User: The target is the UPF0102 protein GCM10011354_19340 from Nitriliruptoria, or possibly one domain of it: MDTNGTCTRPLPATALAGGTRALGRLGEDLAAQHLQADDRLEIVARNWRLSAGELRGELDLVALDHRTGTVVVCEVKTRRDAQHFGGALQAVGPRKRARLRALTGAFLCEAGLGLPHARIDLVAVDLGRHPVLHHVRDAL

The starting binder is a nanobody: QVQLVESGGGLVQAEGSLRLSCLVSGDTLGTGLMGWYRQAPGKQREFVARIGSSGNIDYADSVRGRFTISKDNSKKTLYLQMGSLQPEDTAVYYCRLLYRQVYWGQGTQVTVSS

Folding the sequences together gives this model.
């Protein structure tokens, strides 16, 4: 893996075949399929929610990398607009990043995993005319 | 080595209730993320409920208010109390533990007749 950890994957047109499935759920499903193509990764939670106290929120996808013991949290951003592939990283500001890190810590506590290595990736799914998935490792 | 054994499934009429149990071998129940998943014929396995080591509970929207997850650390048992059952709840129900790796039970069939 290079130090930038960026992967771009074209998506087949059939991934968009007409359904009534909400855009965010479709993007999350495609992100999950992308992660599952890596046989080291096992998705261990989707849409994990924390509702207690001041810290509230949701982690979109959480995977375990069995080779390294790393917990990989993936924030998924899905768009129909072909214009803004590069803007997904900029759309996640410092306060959202801090919140995702806090939620990751809460997940680790609830899963009894101690202090394993954890990272937060961004998966940007563009479902425009030329469907494409960008996976930016350790982006957040 | 961890083993999970489900029990309590069966045939029940709509609007009925069942309580599933999952016995966990070893002393891991209080330290991991436990949950229930289900798989209907021809469908993917789906999340139902989970409970964390410090007691955080989360439910799938389709079962919220009808199902209750709980655990008893002294009996090493995870429970799912299922109420107001509907035919759409028909599935094989699986117990899952996440603790360093994922462990699954063998499943118990729940069939809800109309």
């Amino acid at each position: 893996m290079d130090t930038n950890g960026t992967c771009t994957r074209p998506l087949p047109a059939t991934a968009l075949a007409g359904g009534t499935r909400a855009l965010g759920r479709l993007g999350e499903d495609l992100a999950a399929q992308h992660l599952q193509a890596d046989d080291r990764l096992e998705i261990v939670a989707r849409n994990w929610r924390l509702s207690a106290g001041e810290l509230r929120g949701e982690l979109d996808l959480v995977a375990l990398d069995h080779r390294t013991g790393t917990v990989v949290v993936c924030e998924v951003k899905t768009r129909r607009d072909a214009q803004h592939f590069g803007g997904a990283l900029q759309a996640v500001g410092p306060r959202k990043r801090a919140r995702l890190r806090a939620l990751t810590g809460a997940f680790l506590c609830e899963a009894g995993l101690g202090l394993p290595h954890a990272r937060i990736d961004l998966v940007a799914v563009d479902l425009g005319r030329h469907p494409v998935l960008h996976h930016v490792r350790d982006a957040l | 080595q961890v083993q999970l054994v489900e029990s309590g499934g069966g045939l029940v009429q709509a609007e009925g209730s069942l309580r599933l149990s999952c016995l966990v071998s070893g002393d891991t129940l209080g330290t991991g993320l436990m949950g229930w998943y289900r798989q209907a014929p021809g469908k993917q396995r789906e999340f139902v409920a989970r409970i964390g080591s410090s007691g955080n509970i989360d439910y799938a929207d389709s079962v919220r208010g009808r199902f209750t997850i709980s655990k008893d650390n002294s009996k090493k048992t995870l429970y799912l109390q299922m109420g107001s059952l509907q035919p759409e709840d028909t599935a094989v129900y699986y117990c899952r533990l996440l603790y360093r790796q994922v462990y699954w039970g063998q499943g118990t069939q729940v069939t809800v007749s109309s």

Where do they meet?

Model: The site spans the target's strand residues Glu42 and Val44 to Leu50, and a helix bearing Phe107, Cys109, Glu110 and Ala111. The binder's CDR2 loop bridges strand and helix, with CDR1 and CDR3 alongside. Numbering is sequential along each chain, with no antibody scheme. All structures and effects on binding here are computed predictions, not measurements.

User: Do glutamate in place of the binder's Leu33 and tyrosine in place of Arg50 strengthen or weaken its grip?

Model: They greatly weaken the predicted grip. Leu33, in CDR1, rests against the target's Phe107 and Ala111, while Arg50, in CDR2, lies against Trp48 and hydrogen-bonds to the backbone of Arg46 and Asn47. The mutant has no reliable pose. A charge on a greasy patch and the loss of arginine's hydrogen-bond donors could each be responsible.

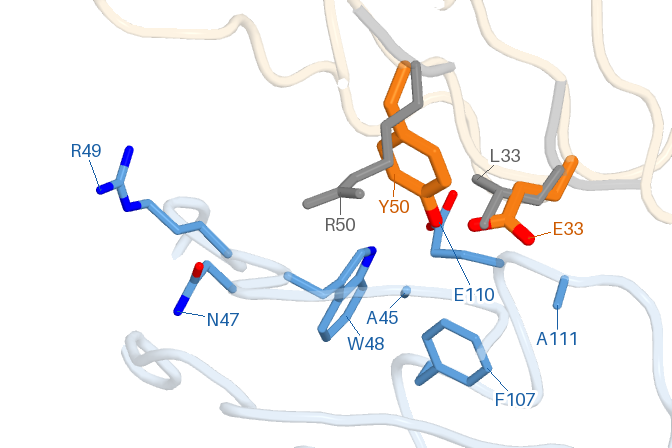
Glu33 and Tyr50 overlaid on the baseline pose near target Trp48 and Phe107, with old side chains gray, new ones orange and target residues blue. The close-ups each come from a single predicted structure, whose polar contacts are dashed; the description keeps to bonds found in a majority of the models.

User: Does binding rise with phenylalanine in place of Ser54?

Model: No, predicted binding falls steeply. This CDR2 serine hydrogen-bonds to the target's Glu110 through both side chain and backbone. With phenylalanine the complex cannot be placed with confidence, perhaps because the ring is too bulky for this turn.

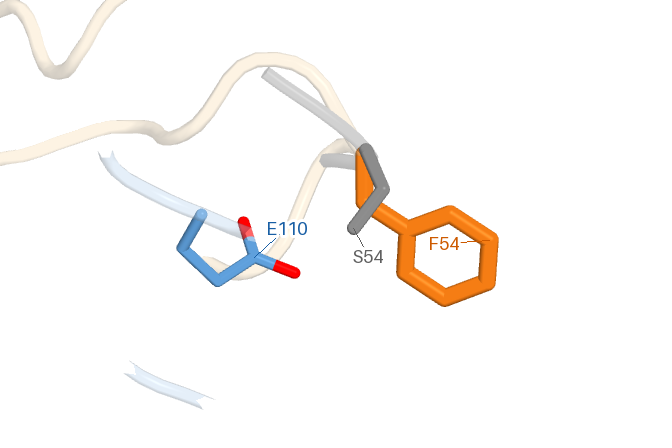
Phe54 overlaid on the baseline pose beside target Glu110.

User: Would alanine in place of Gly32 compromise the hold?

Model: Yes, severely, by prediction. Gly32, in CDR1, only grazes the target's Glu110 and Ala111, yet an added methyl group leaves no dependable pose. Space may be tight, or the loop may need a backbone shape that glycine adopts most easily.

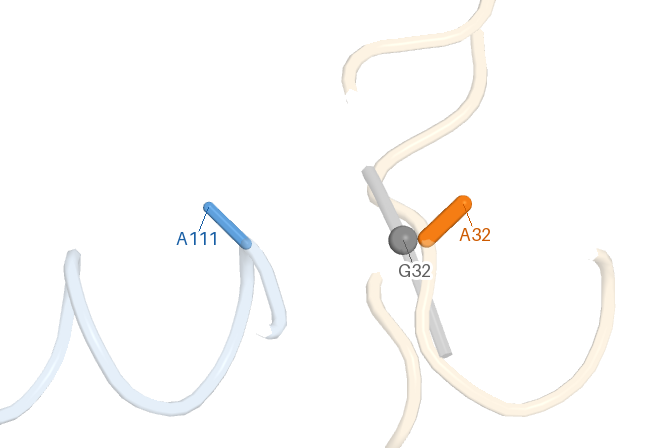
Ala32 overlaid on the baseline pose near target Ala111.

User: With lysine in place of Arg50 and glycine in place of Asn56, is binding tighter or looser than the baseline's?

Model: Far looser, in the prediction. Asn56, in CDR2, hydrogen-bonds to the backbone of the target's Arg49 and touches Leu50 and Glu110, linking strand and helix. Glycine has no side chain for that job, and lysine keeps Arg50's charge without its flat, branched tip. No convincing pose emerges, and either substitution could be the cause.

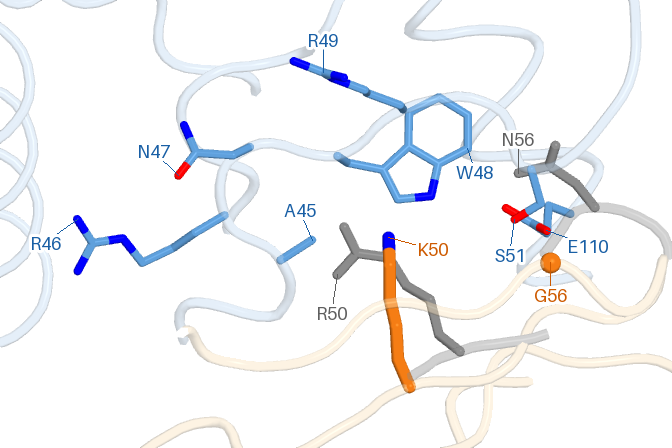
Lys50 and Gly56 with target Arg46 to Arg49 and Glu110.

User: What do alanine in place of Ser54 and threonine in place of Gly55 do to the grip?

Model: The predicted grip is essentially unchanged. Ser54's bonds to the target's Glu110 and Gly55's faint touch there disappear. Arg50 also loses its bond to Arg46, and Ser53 its bonds to the backbone of Cys109 and Glu110. A new backbone bond from the binder's Arg100 to Ala111 may compensate. Ser54's hydroxyl appears dispensable, and the starting design remains the baseline.

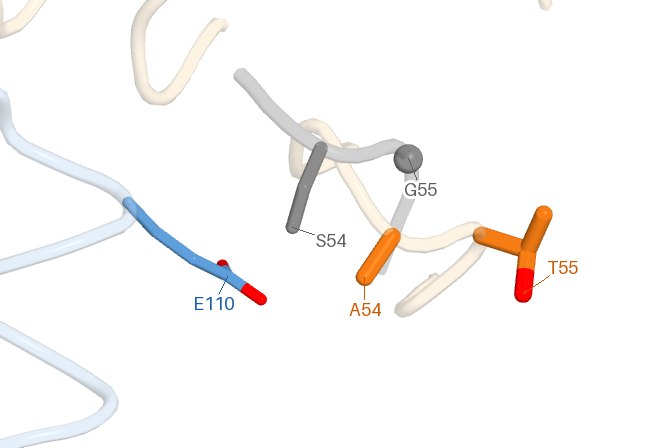
Ala54 and Thr55 near target Glu110.

User: Does binding rise with histidine in place of Gly32 and tyrosine in place of Ser53?

Model: No, computed binding drops sharply. Ser53 hydrogen-bonds to the target's helix at Cys109 and Glu110, with Gly32 close by, and the mutant finds no trustworthy pose. Since even alanine is poorly tolerated at 32, histidine could be enough to explain this, leaving tyrosine's own effect unknown.

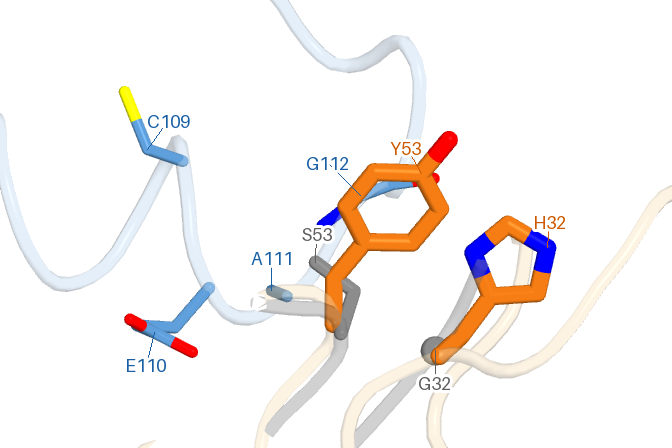
His32 and Tyr53 with target Cys109 to Gly112.

User: Is methionine in place of Gly52 likely to compromise the hold?

Model: Yes, the modelled hold weakens. Gly52, in CDR2, just brushes the target's Glu110, and with methionine the pose becomes uncertain. A side chain here plausibly crowds the place where the loop approaches the helix.

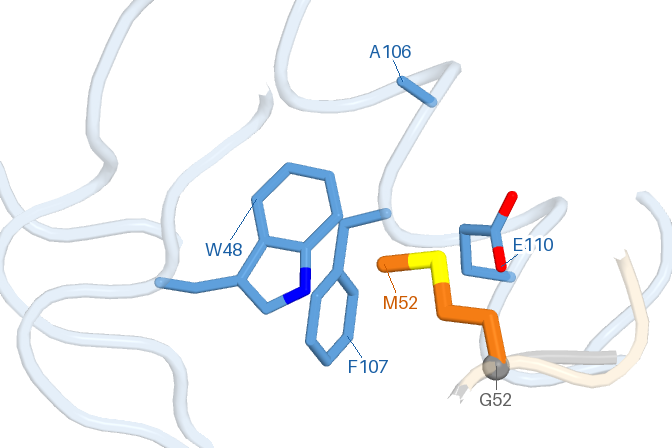
Met52 overlaid on the baseline pose near target Trp48, Phe107 and Glu110.

User: Does a mutant with glycine in place of Ser54 and aspartate in place of Gly55 bind more tightly or more loosely?

Model: More tightly, as predicted, and it becomes the baseline. Neither new residue keeps a steady contact with the target, where the old pair reached Glu110. The binder's Arg100 gains a backbone bond to Ala111, while Leu33 loses Ala111 and Ser53 loses its bonds to the helix backbone. Much the same happens with alanine and threonine, so contacts do not explain the gain. The new pair may simply suit the turn better.

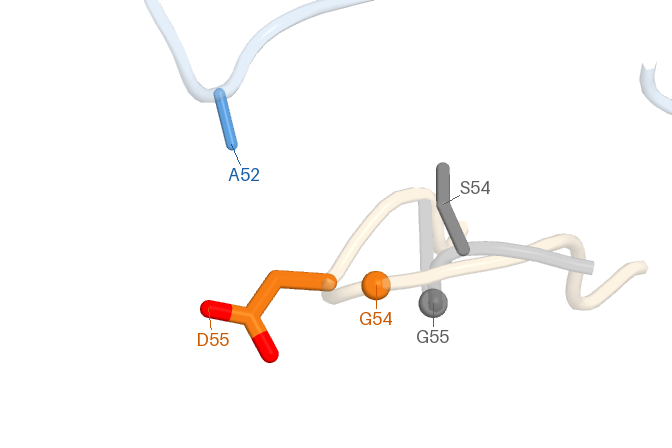
Gly54 and Asp55 near target Ala52, with the old binder overlaid on the new pose.

User: Do arginine in place of Ser53 and asparagine in place of Asp58 weaken or strengthen the grip?

Model: They strengthen the predicted grip, and both carry forward. Ser53 by now only skims the target's Glu110, whereas arginine lies against Cys109 and Glu110 and bonds to Glu110 through its own backbone. Asn58 trades aspartate's salt bridge with the target's Arg49 for a hydrogen bond to that residue's backbone. CDR2 may thus be better seated on both helix and strand, though the credit cannot be divided.

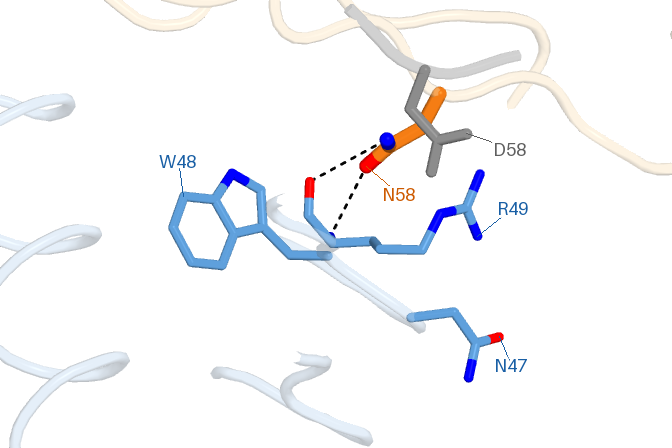
Asn58 beside target Asn47, Trp48 and Arg49.

User: Does binding rise with serine in place of Arg50 and isoleucine in place of Gly52?

Model: No, predicted binding falls a long way. Serine loses Arg50's bond to the backbone of the target's Arg46 and hardly reaches Val44. Isoleucine meets Trp48 and Glu110, but the binder shifts, costing Asn58 its bond to Arg49 and Asn56 its contact with Leu50. Salt bridges form from the binder's Arg53 to Glu110 and Arg96 to Glu42, yet apparently cannot make up for the disturbed seating.

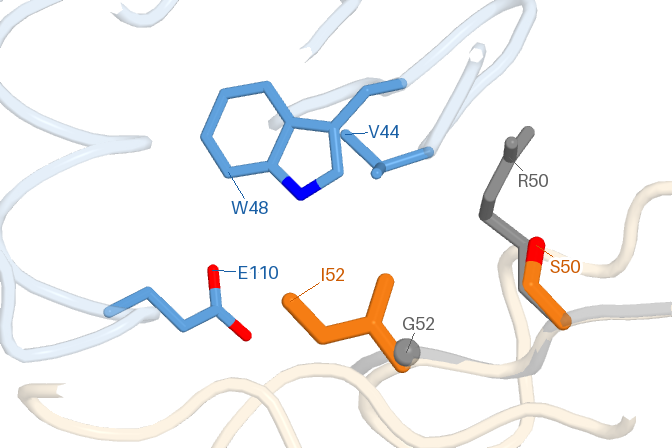
Ser50 and Ile52 near target Val44, Trp48 and Glu110, with the old binder overlaid on the new pose.

User: Would glycine in place of Gln101 compromise the hold?

Model: Unlikely; the predicted hold tightens, making this the baseline. Neither residue at this CDR3 position has a lasting target contact. Elsewhere, Leu33 regains the target's Phe107 and Ala111, and Arg53 forms a backbone-to-backbone bond with Glu110, while Arg100 loses its bond to Ala111. The effect looks indirect, perhaps through a more flexible CDR3 letting the other loops settle.

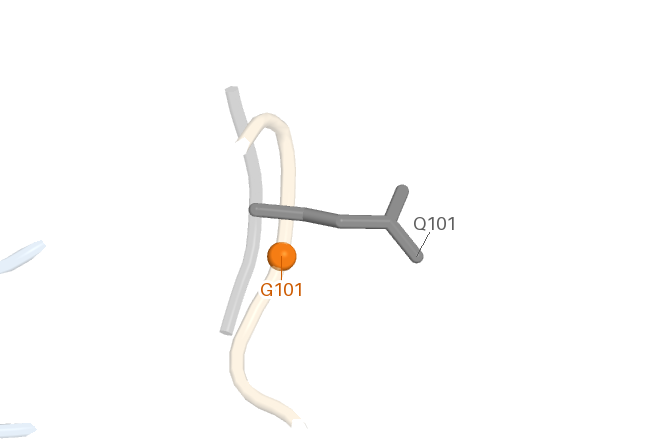
Gly101, with no target residue close enough to be drawn.

User: With glutamate in place of Asn58 and threonine in place of Val102, is binding tighter or looser?

Model: Looser, according to the prediction. The longer Glu58 bonds to the backbone of the target's Arg46 instead of Arg49. Val102, in CDR3, sits against Glu42, whereas threonine merely grazes Leu64. The binder moves, and Arg50 trades Arg46 and Trp48 for the backbone of Val44, while Leu33 loses Ala111. Despite a new salt bridge from the binder's Asp61 to the target's Arg25, this alignment along the strand seems poorer.

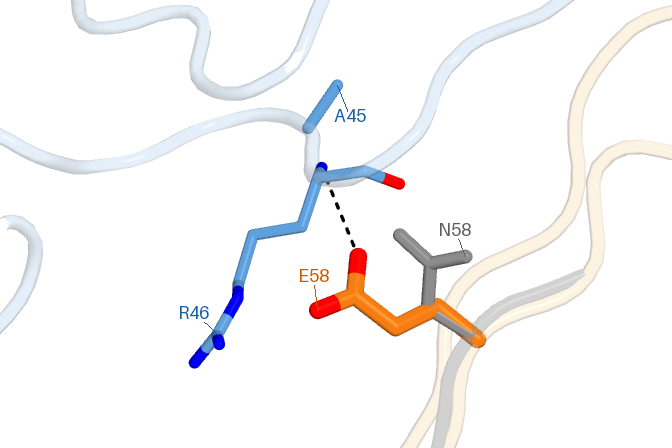
Glu58 near target Ala45 and Arg46, with the old binder overlaid on the new pose.

User: How does histidine in place of Asp55 affect the grip?

Model: It weakens the computed grip greatly, leaving no reliable pose. Asp55 has only a glancing contact with the target's Glu110, so lost contacts explain little. Glycine, threonine and aspartate are each accommodated here in some design, suggesting that the turn copes poorly with a bulky ring.

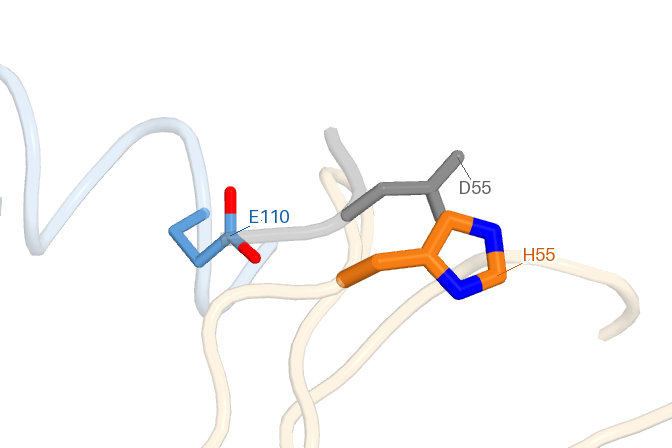
His55 near target Glu110.

User: Does binding rise with serine in place of Arg53 and alanine in place of Asn58?

Model: No, it is predicted to fall heavily. Arg53 lies against the target's Glu110 and bonds to it through the backbone, while Asn58 holds Arg49. The mutant trims both side chains and has no settled pose. Earlier baselines manage with Ser53, which casts suspicion on Ala58 without isolating it.

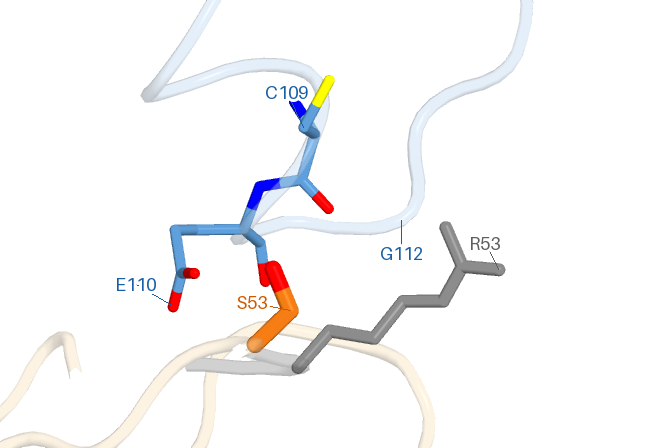
Ser53 overlaid on the baseline pose near target Cys109, Glu110 and Gly112.

User: Would tyrosine in place of Asn56 and alanine in place of Asn58 compromise the hold?

Model: Yes, the expected loss is large. Both asparagines hydrogen-bond to the backbone of the target's Arg49, and Asn56 also reaches Leu50 and Glu110. No credible pose remains. Short amides are good partners for exposed backbone, a role that neither a large ring nor a methyl group is likely to fill.

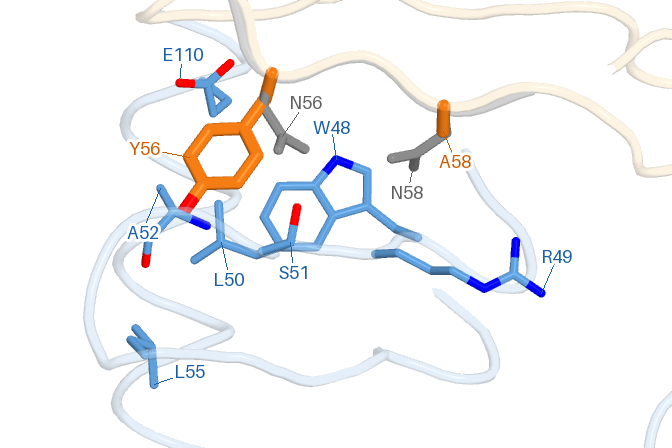
Tyr56 and Ala58 overlaid on the baseline pose near target Trp48 to Ala52 and Glu110.

User: With methionine in place of Leu33 and arginine in place of Tyr99, is binding tighter or looser?

Model: Tighter, by prediction, and this becomes the baseline. Methionine keeps leucine's contacts with the target's Phe107 and Ala111 and adds Trp48 and Glu110. In CDR3, Tyr99 rests on Gly112, while arginine only brushes Ala111 and Leu113. Arg53 also loses a bond to Glu110. The longer, flexible methionine spanning strand and helix is a plausible explanation, though it is never tested alone.

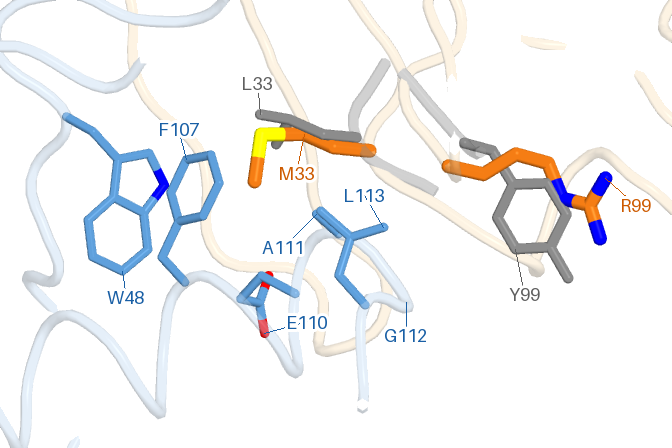
Met33 and Arg99 with target Trp48, Phe107 and Glu110 to Leu113.

User: Do leucine in place of Gly52 and threonine in place of Arg96 strengthen or weaken the grip?

Model: They weaken the predicted grip drastically, and the pose becomes uncertain. Arg96, in CDR3, hydrogen-bonds to the backbone of the target's Val44, probably beyond threonine's reach. Leucine adds bulk where Gly52 skims Glu110, as methionine and isoleucine do in other weakened mutants. Either substitution could contribute.

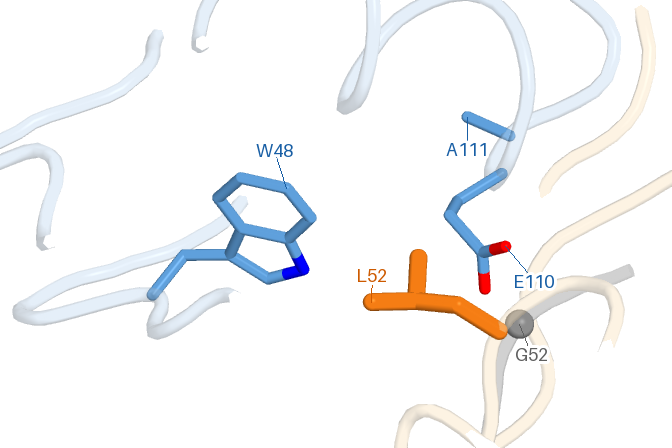
Leu52 overlaid on the baseline pose near target Trp48, Glu110 and Ala111.

User: Which design is best overall, and what does this target want?

Model: The best carries Met33, Arg53, Gly54, Asp55, Asn58, Arg99 and Gly101. It has a confidently modelled interface and is predicted to bind far better than the start: QVQLVESGGGLVQAEGSLRLSCLVSGDTLGTGMMGWYRQAPGKQREFVARIGRGDNINYADSVRGRFTISKDNSKKTLYLQMGSLQPEDTAVYYCRLLRRGVYWGQGTQVTVSS

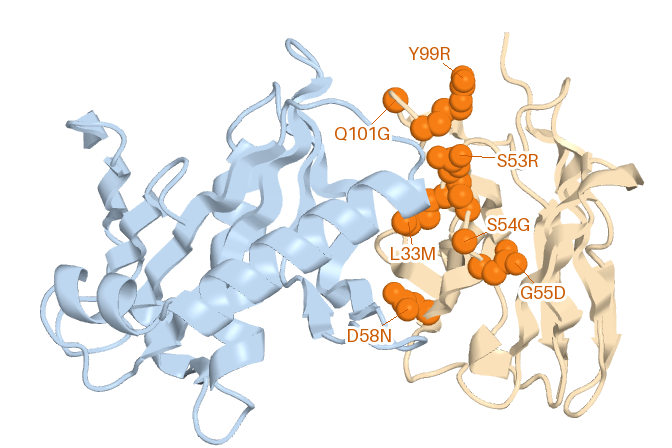
The whole final complex, with the target pale blue, the binder pale orange and side chains that differ from the start as orange spheres.

The predictions favor a binder that grips strand and helix together. Flexible or branched nonpolar side chains, the binder's Met33 and Leu98, cover the target's Phe107 and Ala111, while Val102 meets Glu42. The strand's exposed backbone suits hydrogen-bonding side chains, with Asn56 and Asn58 at Arg49 and Arg96 at Val44. Arg50 lies against Trp48, and the backbone of Arg53, Gly54 and Asn56 engages Glu110. Several of these preferences rest on paired substitutions or on contacts alone.

The predictions also favor glycine at the binder's positions 32, 52 and 101, and small residues at 54 and 55. They argue against rings in that turn and, less directly, against a charge at 33 or replacing Arg50 or Asn56. Extra salt bridges appear to be no bargain when they come with a shift that breaks the bonds to the strand.